Sequence edits in a minibinder against a TubC docking domain protein

The target is a TubC N-terminal docking domain-containing protein from Paraburkholderia: MNIRDLIQEAKAAGVRLYLHDGKVKLRGDAEAMKALKPKLAPHKAAILAYLQDAEQQASEFWPWAPYLTTADVERFRTELVGIIEKLADMEHWPDEHRDDVLSRAIRGPLADLLPNLHHFNQRLTEATAQAAAREATKQRTWRFDR

The starting binder has 74 residues: QFPFLDELRSKSPRLFKKLIPFAKSIFESALEQGFSIEKIVKMISKFFGFDKEEAEEVVEYLMEKSGDFFEDLN

Predicted starting complex, target first:
């Protein structure tokens, strides 16, 4: 029995096989899975070995970039620009620094896109929270200073 | 049910709205290519800077929202 053909047959019926906790698991339509389990179950060990080997091969070519669409990249770059510009305004960056950071963030390696997005979003969240805390404290102390 | 994602949605709603479609794209593409759930959790953890428990919650959320059933082969 060709395990690849079995997996393709399952896929054609809307059933995907995957690994979790070292076990073969099914995803898809409940009726399709019920119909396919008797055919798949005798081959569980071979399916497990096949999926483990497939994961090993996929891991050799695991850059995150192949999993993002062009639309995903465009959306993330647009969001990154917005975050950096907001942060630059809040922290009063000189124009040269702002342009340098934007240029590196937009034109840098694709592998840095998500790490940079997370980094600058954390900085923006922290800066926003600090500004809100300062404003709340300022209103309270203003009453007492007067 | 999803305390980390609820907090993220409350504190960073713009990031939450953009994160879920990207996380879904990563999850679905990686699963299709043969990555295990554990590897996908690591991918999401690394890509978004989430710890393991946070990334596990994201994966659980995506599986629940998929509309599919998830079962052991046996």
């Amino acid at each position: 029995m060709n395990i690849r053909d079995l997996i393709q047959e399952a896929k054609a019926a809307g059933v995907r096989l995957y690994l979790h906790d070292g076990k073969v698991k099914l995803r898809g339509d409940a009726e399709a899975m019920k119909a396919l389990k008797p055919k798949l179950a005798p081959h569980k060990a071979a399916i497990l070995a096949y999926l483990q080997d497939a994961e090993q091969q996929a891991s050799e070519f695991w850059p995150w970039a192949p999993y993002l669409t062009t639309a995903d990249v465009e959306r993330f770059r647009t969001e990154l620009v917005g975050i950096i510009e907001k942060l630059a305004d809040m922290e009063h960056w000189p124009d040269e620094h702002r342009d340098d950071v934007l240029s590196r963030a937009i034109r840098g390696p694709l592998a840095d896109l998500l790490p940079n997005l997370h980094h600058f979003n954390q900085r923006l969240t922290e800066a926003t929270a600090q500004a809100a805390a300062r404003e709340a404290t300022k209103q309270r102390t203003w009453r007492f200073d007067r | 049910q999803f305390p980390f994602l609820d907090e993220l949605r409350s504190k960073s709603p713009r990031l939450f709205k953009k994160l879920i479609p990207f996380a879904k794209s990563i999850f679905e593409s990686a699963l299709e290519q043969g990555f295990s759930i554990e590897k996908i959790v690591k991918m999401i953890s690394k890509f978004f800077g989430f710890d393991k428990e946070e990334a596990e919650e994201v994966v659980e959320y995506l599986m629940e929202k998929s509309g599919d059933f998830f079962e052991d082969l046996n």

The site spans target strands bearing Y18 and R27, a loop around W62, and neighbouring helices. Binder helices 2 and 3 and their connecting loop lie across this surface, while the binder's tail pairs with the target backbone from V24 to G28. All structures and binding effects described here come from computational prediction, not from experiment. Below, target residues are labelled as such, and all others belong to the binder.

The first design makes the edits I26F and F70Y, and is predicted to bind more tightly than the start. Where I26 had no stable partner, F26 reaches target W62 and Y67, while position 70 stays against target Y18 and R27. Added aromatic packing may explain the gain, though neither edit is tested alone. This becomes the working design.

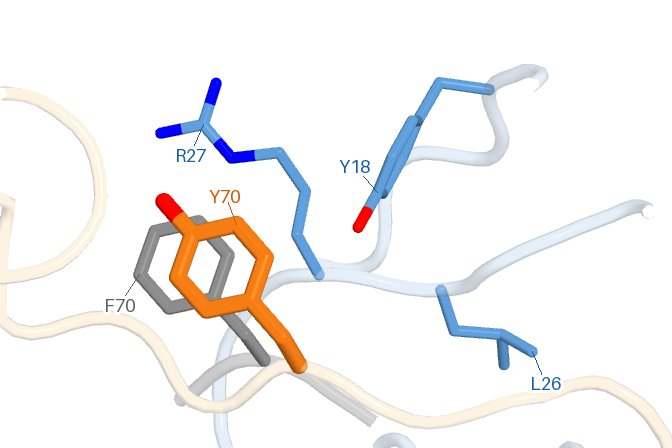
F70Y beside target Y18 and R27, with the old side chain gray, the new one orange and target residues blue. Here and below, any dashes link polar atoms that lie close in one sampled model; some don't hold up in repeat predictions, and the text doesn't count them.

With L15P, L31I and S36Q, predicted affinity is lower. P15 gives up target L117 and N121, and proline may also distort helix 2. I31 keeps target Y18 but loses target R27, while Q36 preserves the hydrogen bonds to target E55. The edits are dropped.

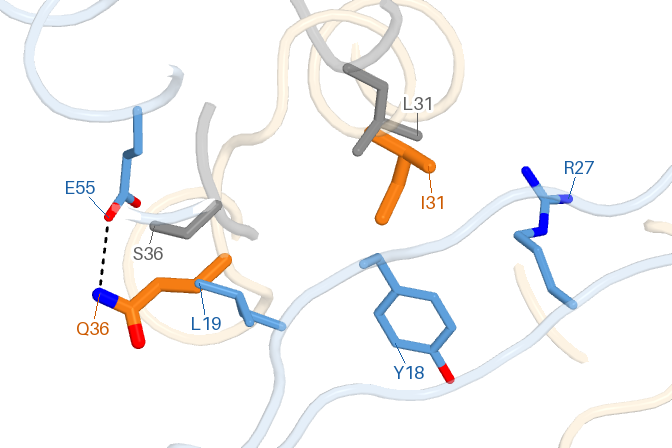
S36Q and L31I with target Y18, L19, R27 and E55.

Combining F35I, S36W and N74A is predicted to diminish binding greatly. In the working design, F35 rests on target A58, S59 and W62, S36 hydrogen-bonds to target E55, and the N74 backbone bonds to target K44. The variant cannot be placed reliably, so disruption of the connecting loop is only a possible cause.

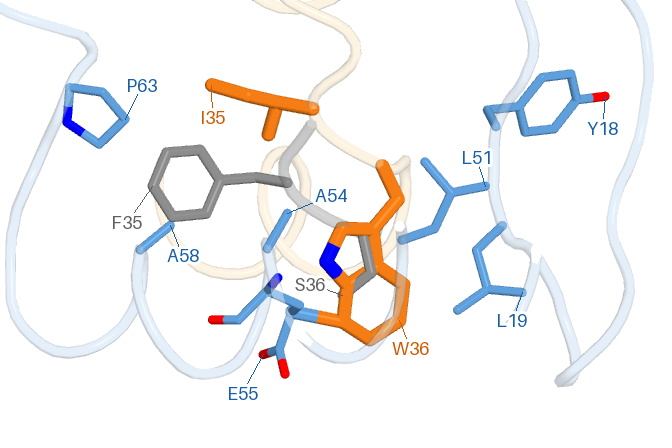
S36W and F35I near target L19, E55 and A58.

The edits L8V, R14K and N74H leave predicted affinity about the same. Neither V8 nor K14 holds a steady contact. R14's proximity to the like-charged target K86 disappears, but so does the backbone bond from position 74 to target K44. The working design stays.

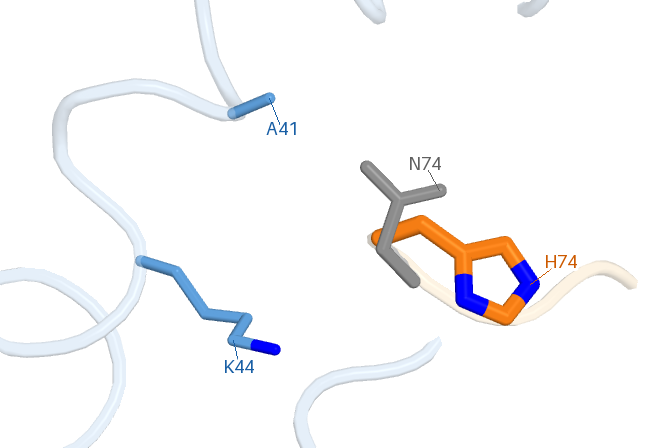
N74H beside target A41 and K44.

Next come A30L, Q33M and S36L, and the modelled interaction gets much weaker. No dependable arrangement of the complex emerges. Methionine and leucine cannot reproduce the side-chain hydrogen bonds from Q33 to target Y67 and from S36 to target E55, which may contribute.

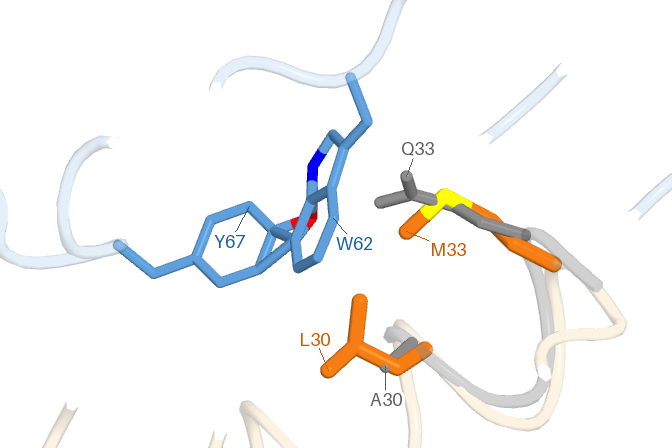
Q33M and A30L near target W62 and Y67, with the variant laid onto the earlier pose.

Pairing S12A with F22H makes little difference to predicted binding. Position 12 trades a hydrogen bond to target N121 for packing against target T125. Position 22 leaves target L68, D72 and L114 for target F76. The new contacts may offset the losses, and neither edit is kept.

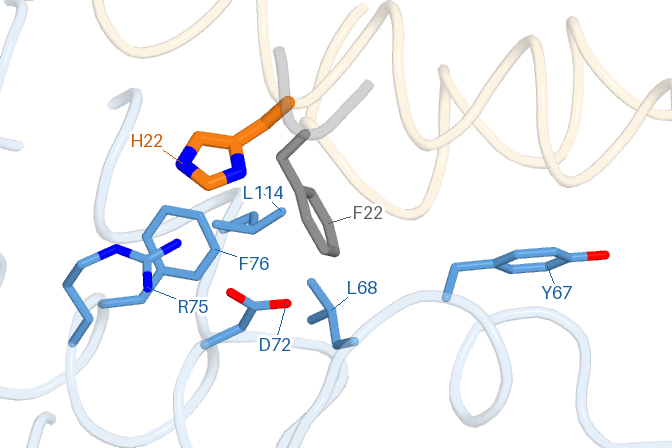
F22H among target L68, D72, F76 and L114.

A design with L31F, E38N and Y70H is predicted to bind much more tightly. F31 adds target R16 to its contacts with target Y18 and R27, plausibly because a flat ring suits both tyrosine and arginine neighbours. Neutral N38 hydrogen-bonds to target D21 without glutamate's like charge, and H70 hydrogen-bonds to target Y18. All three edits enter the working design, their separate shares unknown.

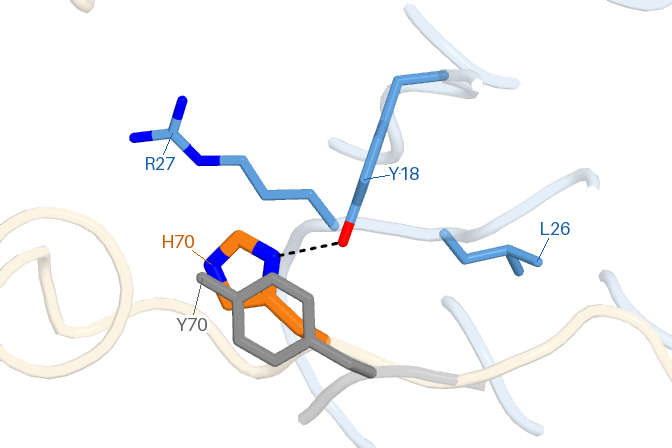
Y70H beside target Y18, L26 and R27.

After K18Y, F31L and L73I, the modelled interaction is essentially unchanged. L31 loses target R16, and I73 keeps most of leucine's contacts around target V24 and L40. The new tyrosine exchanges a salt bridge for packing on target R75, F76 and E79, perhaps compensating. These edits are set aside.

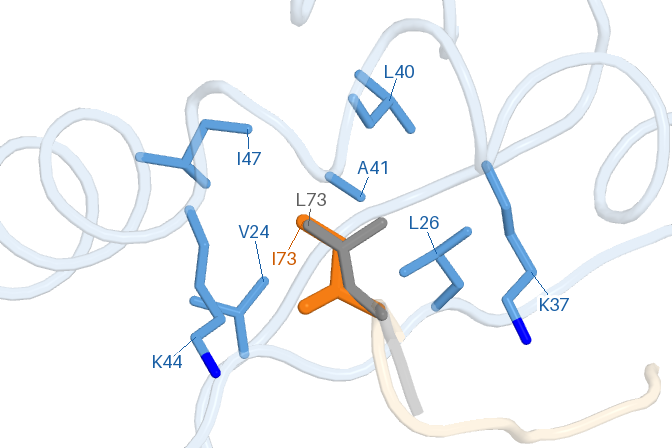
L73I among target V24, L26, L40, A41 and K44.

Predicted affinity also holds level with F35R, F69M and D72I. R35 still lies against target A58 and W62, suggesting that its long side chain can stand in for the ring. M69 retains the backbone bond to target G28 and adds target M33, while I72 replaces a salt bridge to target K25 with packing. None is adopted.

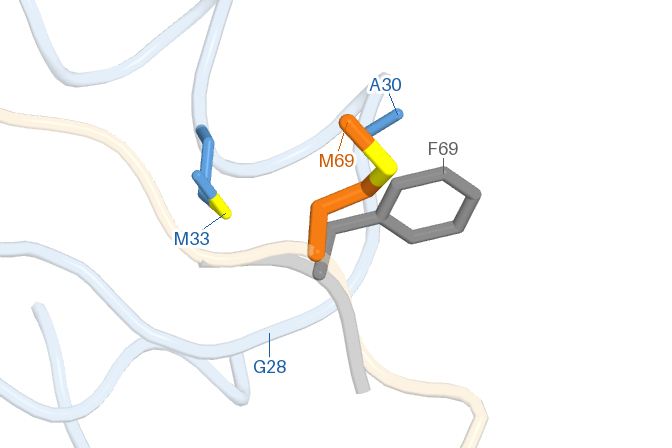
F69M with target G28, A30 and M33.

Making F31L and N38E together is predicted to diminish binding sharply. L31 no longer reaches target R16, and E38 again puts a negative charge near target D21. Because H70 remains, it appears insufficient to sustain the earlier gain by itself.

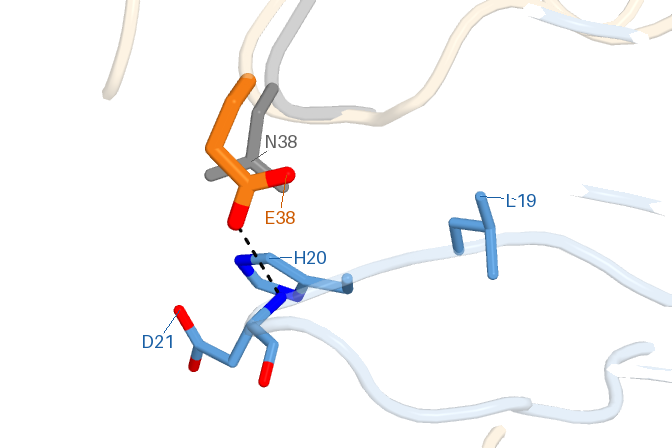
N38E beside target L19, H20 and D21.

The design carrying E32Y, F48V and D72V is predicted to bind about as well as the working design, which stays. Salt bridges to target K11, R16 and K25 give way to packing on the latter two, and V48 loses target L114. The contacts do not explain why this costs so little.

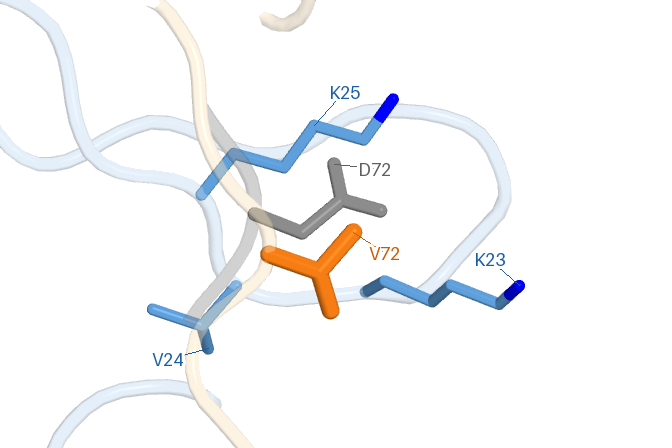
D72V beside target K23, V24 and K25.

With F31L and D72Q, the modelled interaction gets weaker. Contact between position 31 and target R16 is lost again, and Q72 lies against target K23 and K25 without aspartate's salt bridge. Either loss could be responsible.

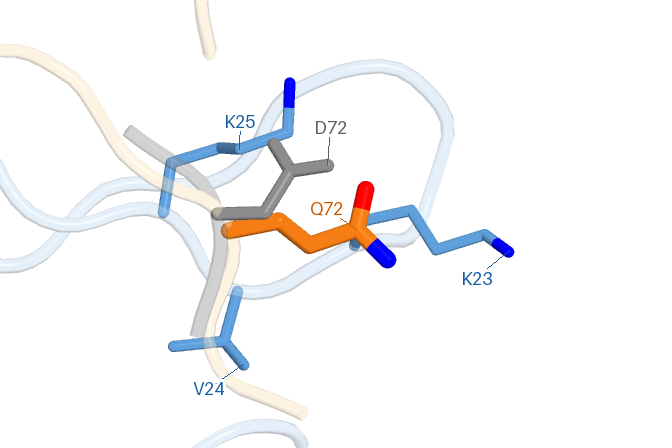
D72Q with target K23, V24 and K25.

For F35Y, I37W and F47M, predicted affinity is far lower. Y35 loses target S59, and M47 moves from target P66 and L114 to target W62 and W64. W37 keeps isoleucine's contacts, but neighbouring N38 loses its hydrogen bonds to target D21, suggesting that added bulk disturbs the local fit.

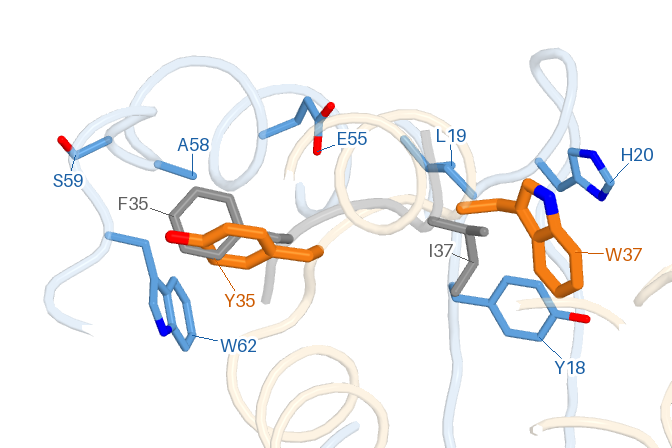
F35Y and I37W near target Y18, H20, S59 and W62.

The combination N38E, H70Y and D72Q is predicted to boost binding. Y70 trades a hydrogen bond to target Y18 for one to target R27 while packing against both. E38 regains target H20 despite the nearby like charge, and Q72 rests on target K23 in place of the salt bridge. This becomes the working design. N38E and D72Q each fared poorly alongside F31L, which suggests that losing F31 mattered there, although the new tyrosine could be masking their costs here.

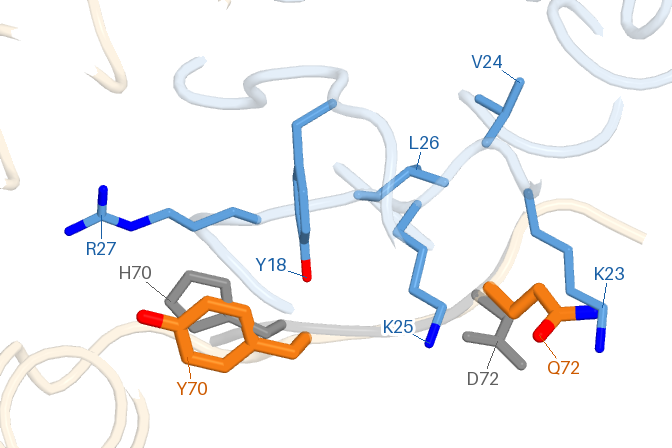
H70Y and D72Q with target Y18, K23, K25 and R27.

A design bearing E32Y, S36E and Y70W is predicted to bind more weakly. E36 replaces hydrogen bonds to target E55 with a like charge, and W70 lacks the hydrogen bond to target R27. Y32 also forfeits salt bridges, though that edit was tolerated earlier.

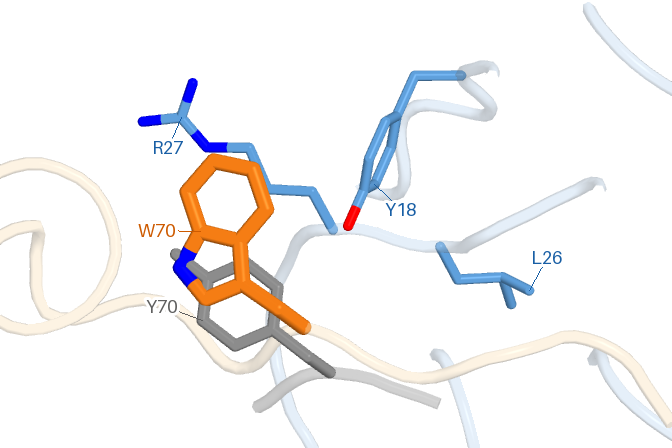
Y70W beside target Y18, L26 and R27.

Introducing K18E, F48Y and D68A lowers predicted affinity. Charge reversal at position 18 turns a salt bridge with target E79 into likely repulsion, A68 cannot pair with target R27, and Y48 leaves target L114. Poorer charge matching is a reasonable explanation.

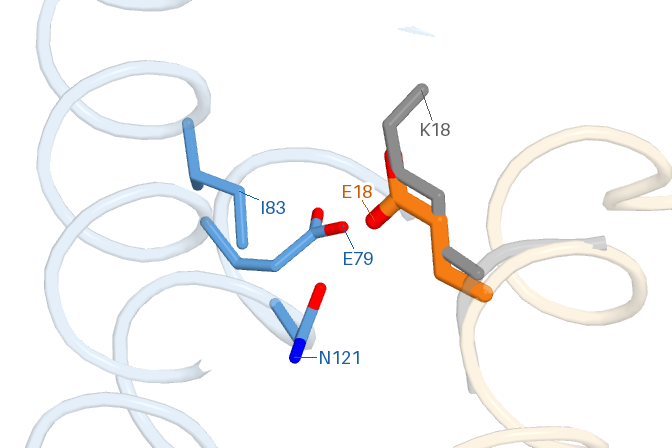
K18E near target E79, I83 and N121, with the old binder laid onto the new pose.

When E32D accompanies F35E, the modelled interaction gets much weaker. The shorter D32 keeps the salt bridge to target R16 but not to target K11. E35 abandons the packing around target W62 and approaches the acidic target E55. Since arginine was tolerated here, the sign of the charge may matter along with the packing.

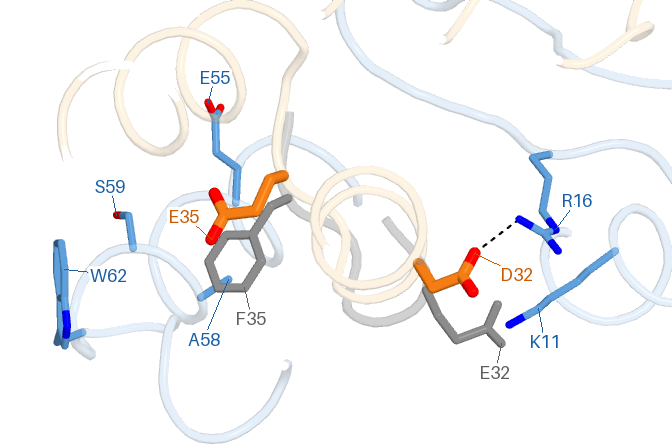
F35E and E32D with target K11, R16, E55 and W62.

Together, E38L, F50M and D68N are predicted to diminish binding. L38 loses target H20 and D21, M50 loses target H118, and N68 stays against target R27 without a salt bridge. The binder also shifts on the target, making the cause hard to assign.

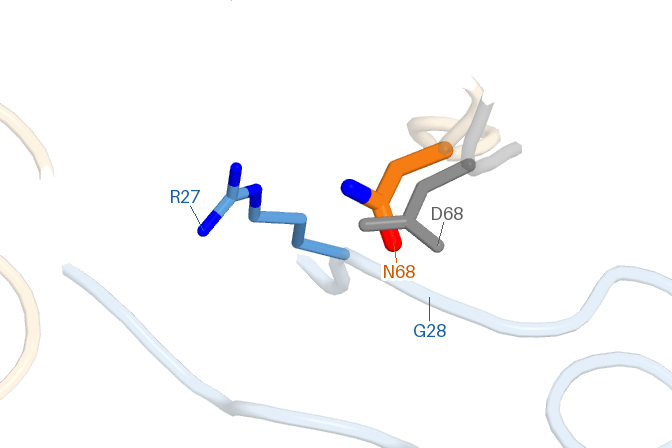
D68N beside target R27 and G28.

The best design overall is the working design produced by N38E, H70Y and D72Q. It differs from the start by I26F, L31F, F70Y and D72Q, and its predicted affinity is much higher.

Its sequence is: QFPFLDELRSKSPRLFKKLIPFAKSFFESAFEQGFSIEKIVKMISKFFGFDKEEAEEVVEYLMEKSGDFYEQLN

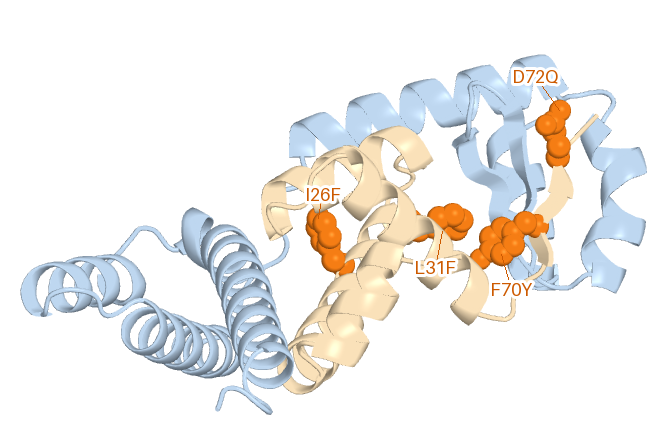
The final complex, with the target pale blue, the binder pale orange and side chains that differ from the start as orange spheres.

The predictions favor aromatic side chains around target R16, Y18 and R27, with phenylalanine at 31 and tyrosine at 70. They also favor F26 and F35 against the region from target A58 to P66, followed by a small hydrogen-bonding S36 facing target E55 and by I37 against target Y18 and H20. The tail pairs through its backbone at 69, 71 and 73, with an aliphatic side chain at 73 and latitude at 72. Complementary charges are favored at K18, opposite target E79, and D68, opposite target R27.

The same predictions argue against acidic residues at 18, 35 or 36, larger side chains at 36 or 37, and proline at 15 in helix 2. Because the edits come in groups, each of these preferences remains an inference.